The target is a colicin E3-like ribonuclease domain-containing protein from Pseudomonas.

Target sequence: MALLGRTPGGVLAGAKGVLPGNQTVAEFEKSLSRMPPGERVAQIKEAANNFSAAYGFTKDGKLSKLNGRDVYKGQDGNLYALDTQHGRFEVVSSKNGKHIGEVDFNLQKTKPSDKSGGHDLRLK

Starting antibody Fv, numbered sequentially along each chain: VH: QVQLQQSGAELVKPGASVKISCKASGYTSTGSWTNWVKQRPGKGLEWIGQILPGIGVANYNGKFKGKATLTADKSSSTAYMQFSSLTSEDSAVYFCARNEQLAIWYFAYWGQGTTLTVSS VL: DIQMTQTTSSLSASLGDRVSISCRASQDISDELNWYQQKPDGTVKLLIHYASDLQSGVPSRFSGSGFGTDYSLTITNLEQEDIATYFCQQDLYGPWTFGAGTKLEIK

Every structure and binding change here comes from a prediction, and none from a laboratory measurement.

## Heavy-chain L52→R

With L52→R, in CDR-H2, the antibody is predicted to bind far more weakly. The leucine lies against target Y55, and with arginine the model cannot place the antibody reliably. A long, charged side chain is probably a poor substitute in this hydrophobic contact.

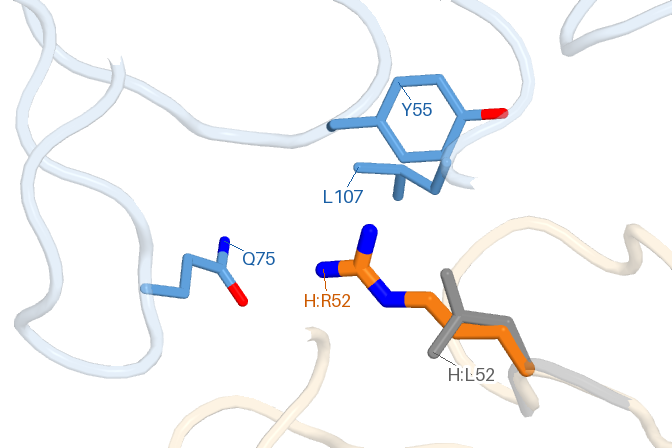
Heavy-chain L52→R, laid onto the earlier pose near target Y55, Q75 and L107, with the old side chain gray, the new one orange and target residues blue. Only one of the repeated predictions is pictured each time, with dashes for its possible hydrogen bonds; the discussion ignores those that don't recur across predictions.

## Heavy-chain I104→V

I104→V, in CDR-H3, decreases predicted affinity. The isoleucine only grazes target N78 and I100, yet removing one carbon leaves the pose uncertain. Such light contacts do little to explain the loss.

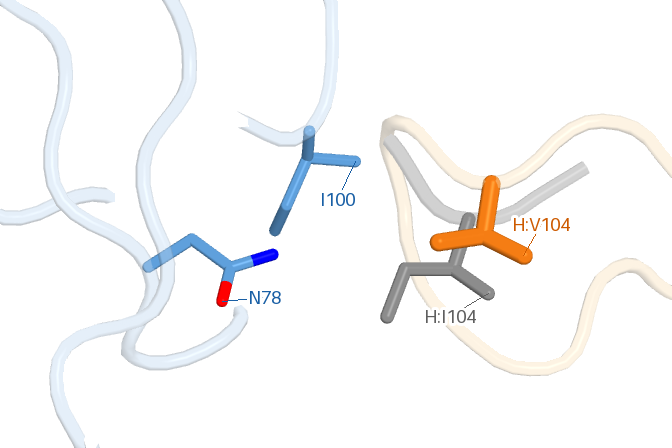
Heavy-chain I104→V beside target N78 and I100.

## Heavy-chain I55→D

I55→D, in CDR-H2, is computed to be unfavorable. The isoleucine also rests on target Y55, and the aspartate variant has no dependable pose. A carboxylate is costly to strip of water, and the tyrosine probably offers little in return.

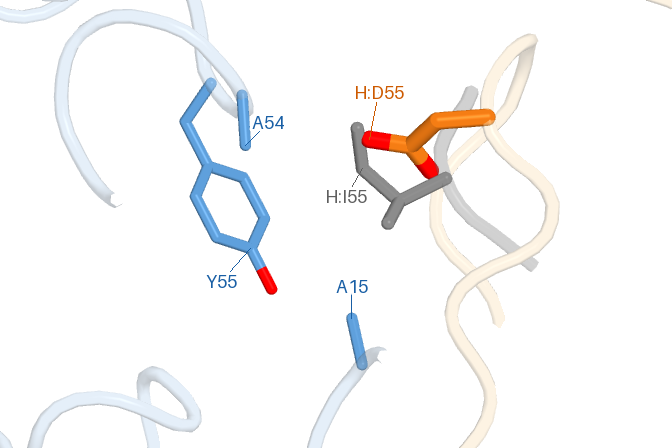
Heavy-chain I55→D near target A15, A54 and Y55.

## Heavy-chain I104→T

The I104→T variant is less likely to bind, by the model, and its placement is uncertain. Threonine keeps the branching but adds a hydroxyl near target N78 and I100. Since nonpolar valine also loses ground, the full isoleucine may matter, perhaps for the shape of CDR-H3.

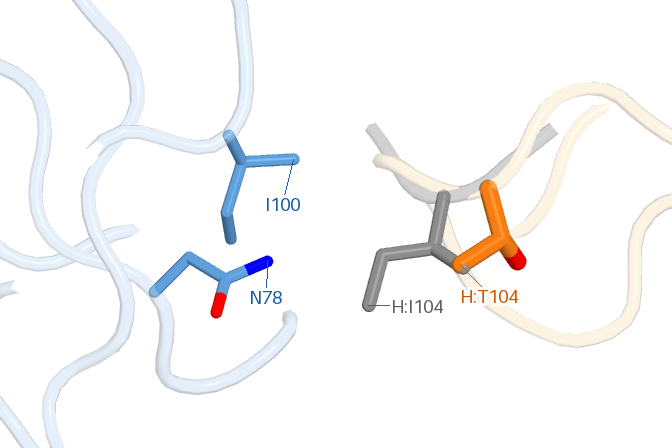
Heavy-chain I104→T beside target N78 and I100.

## Heavy-chain W33→L

Predicted affinity decreases with W33→L, in CDR-H1. The tryptophan meets target L107, whereas leucine yields no trustworthy arrangement. Both are hydrophobic, so the breadth of the indole ring is probably what counts.

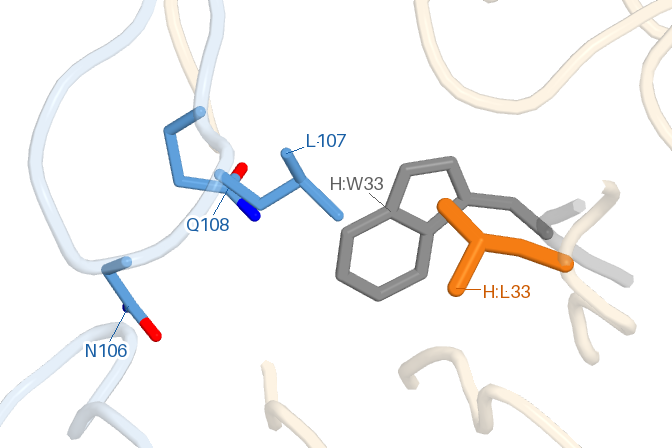
Heavy-chain W33→L near target N106, L107 and Q108.

## Light-chain L92→N

L92→N, in CDR-L3, is predicted to weaken binding. The leucine sits against target K111 and P112, and with asparagine the model settles on no clear pose. A polar amide may be a poor neighbor for the proline's hydrocarbon ring.

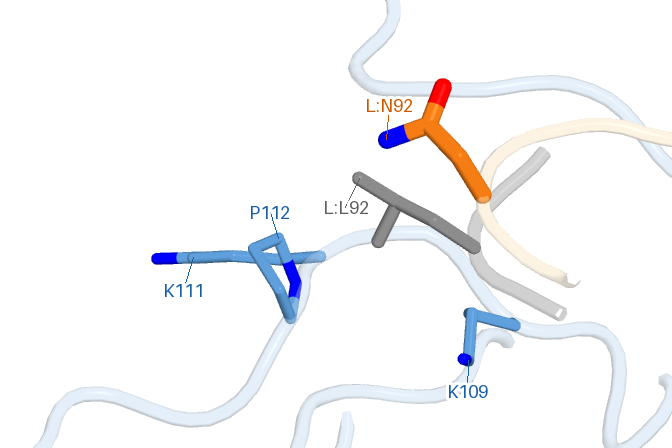
Light-chain L92→N near target K109, K111 and P112.

## Heavy-chain G31→F

With G31→F, in CDR-H1, the antibody is predicted to bind more tightly. Glycine has no lasting contact, while phenylalanine reaches target Q75, plausibly adding buried surface. The pose also moves: heavy-chain W105 gains target Q108, and heavy-chain L102 leaves target F57. This variant becomes the best design so far.

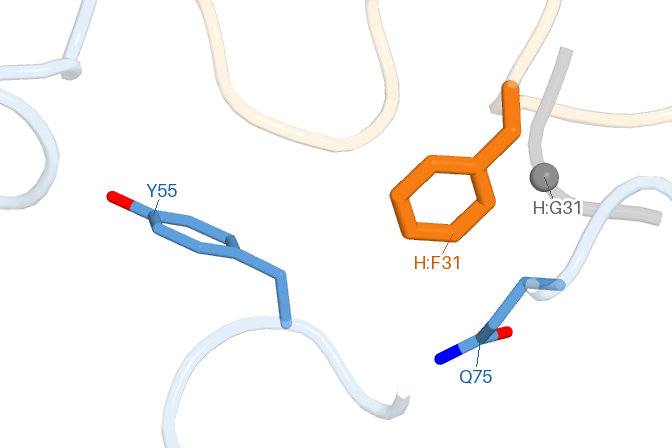
Heavy-chain G31→F near target Y55 and Q75.

## Heavy-chain N59→L

N59→L, in CDR-H2, leaves predicted affinity about the same. The asparagine's hydrogen bonds to target R6 and Q108 give way to leucine packing against target A13, N106 and Q108. In the shifted pose, heavy-chain A58, Y60 and K65 pick up target G14 or L12, while heavy-chain W105 loses target Q108. Gains and losses seem to cancel, and asparagine stays.

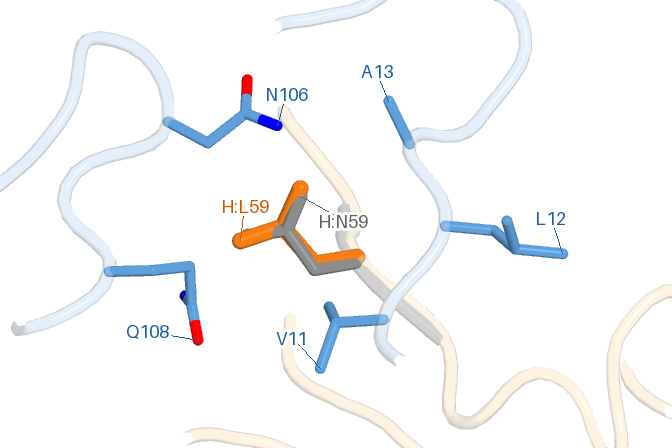
Heavy-chain N59→L, with the old binder laid onto the new pose, near target V11, L12, A13, N106 and Q108.

## Heavy-chain A58→H

A58→H, in CDR-H2, is computed to be roughly neutral. Alanine just brushes target R6, while histidine forms a backbone-to-backbone hydrogen bond with target G14, which needs no particular side chain. New packing elsewhere, against target L12, F57 and P112, brings no evident benefit, and the mutation is dropped.

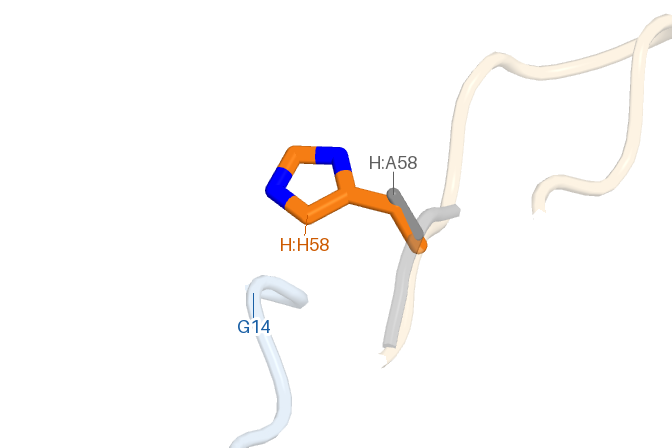
Heavy-chain A58→H, with the old binder laid onto the new pose, beside target G14.

## Heavy-chain W105→Q

W105→Q, in CDR-H3, makes the antibody less likely to bind, by the model. Tryptophan lies across target Q108 and K109, but glutamine keeps only K109. A narrow, polar side chain probably cannot cover this stretch as the flat ring does.

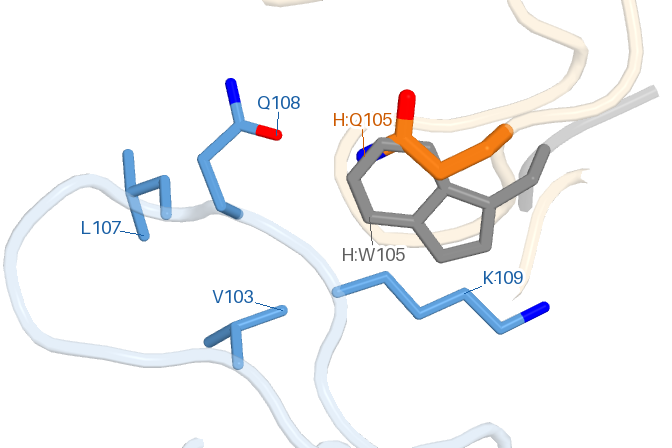
Heavy-chain W105→Q near target V103, L107, Q108 and K109.

## Light-chain G94→S

Predicted affinity increases with G94→S, in CDR-L3. Glycine makes no consistent contact, and serine only skims target Q108. The pose shifts, and light-chain D31 loses its salt bridge to target K115, so the contacts hardly account for the gain. Serine may stiffen the loop. It joins heavy-chain F31 in the best design so far.

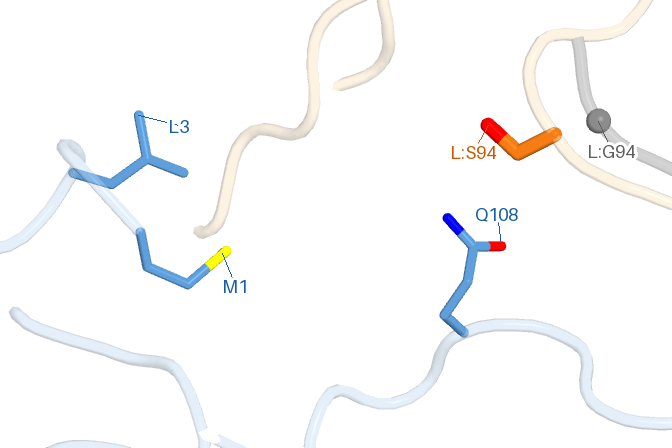
Light-chain G94→S near target M1, L3 and Q108.

## Heavy-chain F31→Y

The F31→Y variant is predicted to bind much more weakly. In the best design so far, the phenylalanine nestles among target F57, Q75, D76 and L107, and tyrosine retains only Q75. The added hydroxyl may fit badly in this partly hydrophobic site. The altered pose links heavy-chain N59 to target Q108 and heavy-chain W105 to target V103, without making up the loss.

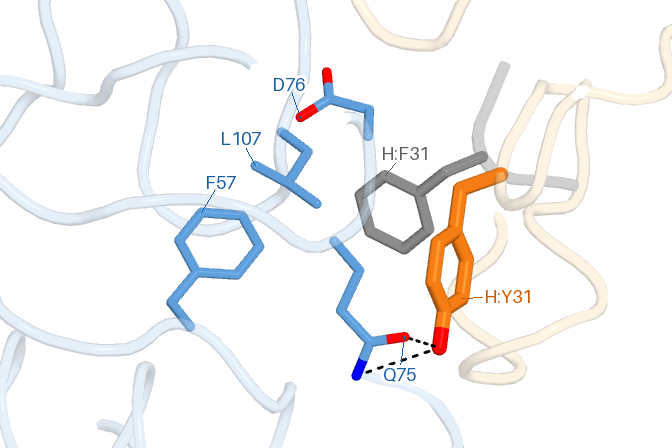
Heavy-chain F31→Y near target F57, Q75, D76 and L107.

## Heavy-chain F31→D

F31→D is computed to be unfavorable. The ring's packing is replaced by a backbone hydrogen bond to target Q75, and a negative charge arrives near target D76. As the pose moves, heavy-chain L102 regains target F57, but heavy-chain Q50 loses its hydrogen bond to target Q108. Taken with glycine and tyrosine, this suggests a preference for a fully nonpolar ring.

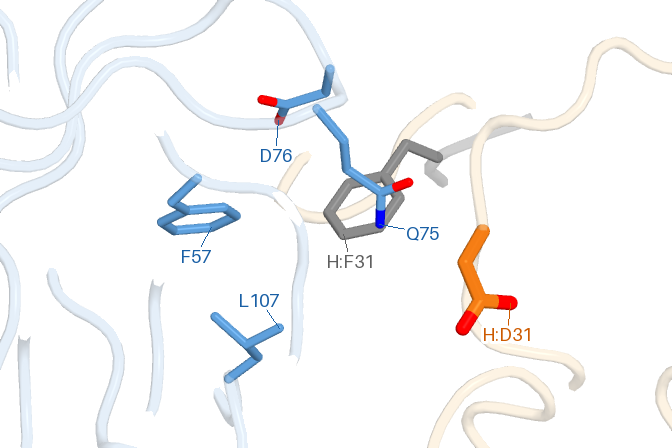
Heavy-chain F31→D near target F57, Q75, D76 and L107.

## Light-chain L92→A

L92→A produces a large increase in predicted affinity. Alanine touches target P112 just as leucine does, but the antibody resettles. Heavy-chain A58 and N59 gain hydrogen bonds to target N106, and heavy-chain W105 reaches target I100. Meanwhile heavy-chain F31 leaves target F57, and heavy-chain Q50 and Q101 lose hydrogen bonds to target Q108 and N78, respectively.

A smaller side chain may permit a better overall fit, provided it stays nonpolar, as the asparagine variant suggests. The mutation is carried forward.

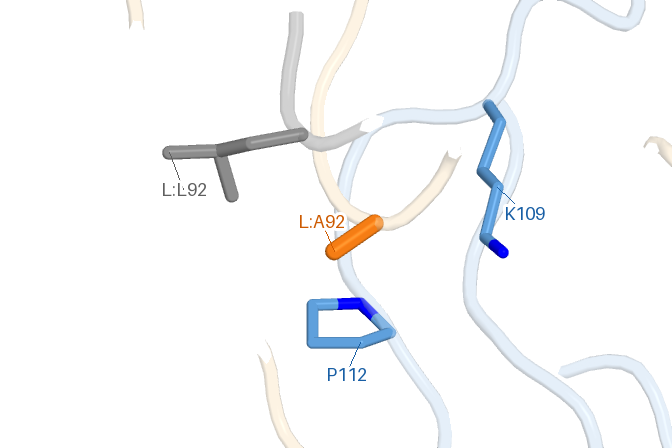
Light-chain L92→A near target K109 and P112.

## Heavy-chain T28→I

T28→I, in CDR-H1, makes little difference to predicted binding. Neither residue stays in touch with the target, so the extra hydrophobic surface seems to have no partner. Threonine remains.

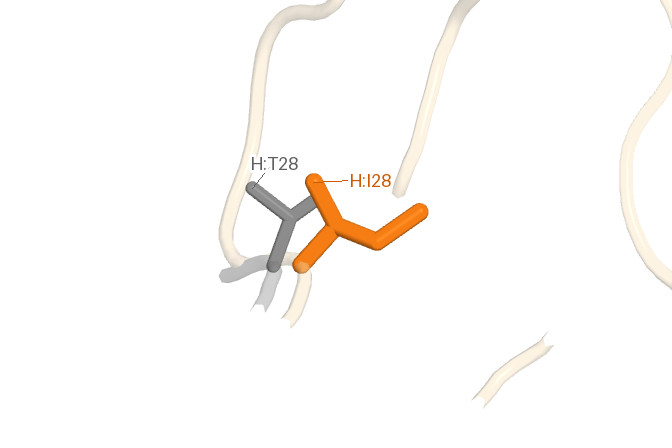
Heavy-chain T28→I, with no target residue close enough to draw.

## Heavy-chain I55→V

Predicted affinity is essentially unchanged by I55→V. Valine preserves the contact with target Y55. Set beside the aspartate variant, this suggests that hydrophobic character matters more here than exact length. Isoleucine is retained.

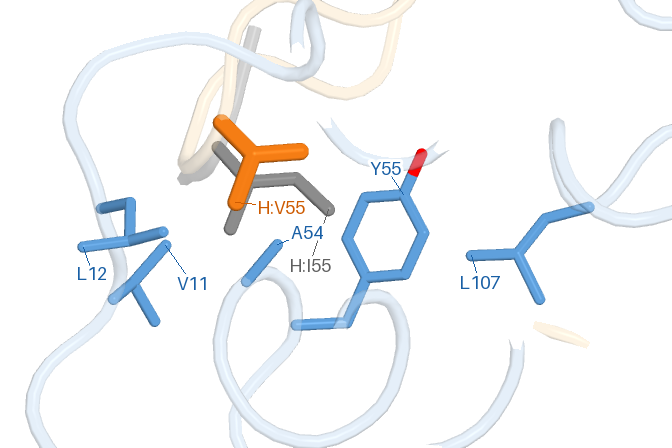
Heavy-chain I55→V near target V11, L12, A54, Y55 and L107.

## Heavy-chain W105→R

The W105→R variant is far less likely to bind, by the model. The tryptophan now spans target I100 and K109, and arginine leaves no reliable pose. As with glutamine, the broad ring is gone, and a positive charge beside the target's lysine may add repulsion.

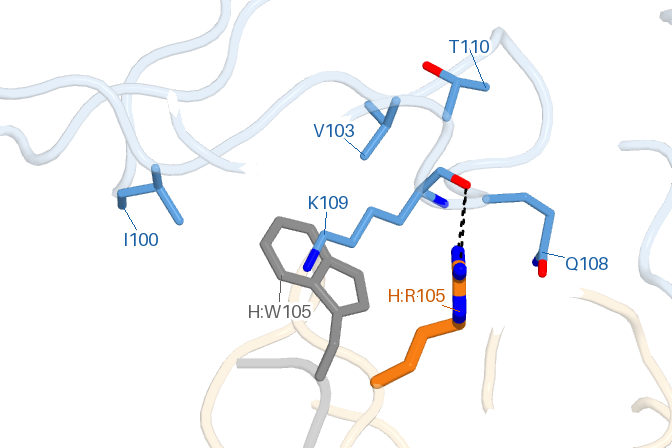
Heavy-chain W105→R near target I100, V103, Q108, K109 and T110.

## What this target wants

The best design overall combines heavy-chain G31→F with light-chain G94→S + L92→A. It is predicted to bind far more tightly than the starting antibody, with a confidently modelled interface.

Final sequences: VH: QVQLQQSGAELVKPGASVKISCKASGYTSTFSWTNWVKQRPGKGLEWIGQILPGIGVANYNGKFKGKATLTADKSSSTAYMQFSSLTSEDSAVYFCARNEQLAIWYFAYWGQGTTLTVSS VL: DIQMTQTTSSLSASLGDRVSISCRASQDISDELNWYQQKPDGTVKLLIHYASDLQSGVPSRFSGSGFGTDYSLTITNLEQEDIATYFCQQDAYSPWTFGAGTKLEIK

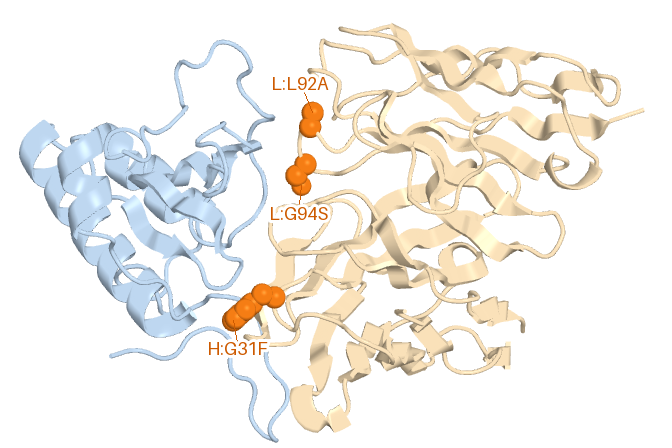
The final complex, with the target pale blue, the binder pale orange and side chains that differ from the start as orange spheres.

On the heavy chain, the predictions favor hydrophobic and aromatic side chains: F31 against target Q75, W33 against target L107, W105 across target I100 and K109, and isoleucine or valine at 55 against target Y55. They also favor keeping heavy-chain L52 and I104. Heavy-chain L102 adds packing against target D76 and L107, while heavy-chain A58 and N59 hydrogen-bond to target N106.

On the light chain, they favor small side chains in CDR-L3: A92 against target P112, and S94, which in the final model hydrogen-bonds to target Q108. Acidic residues meet the target's lysines, with light-chain E32 pairing with K109 and light-chain D31 once again with K115, although no variant tests these salt bridges.

The predictions argue against charged or polar replacements at the packing positions, even the single hydroxyl of tyrosine at heavy-chain 31, and against trimming heavy-chain W33 or I104. Extra contacts alone do not assure a predicted gain, so each mutation is best judged by how the whole antibody settles onto the target.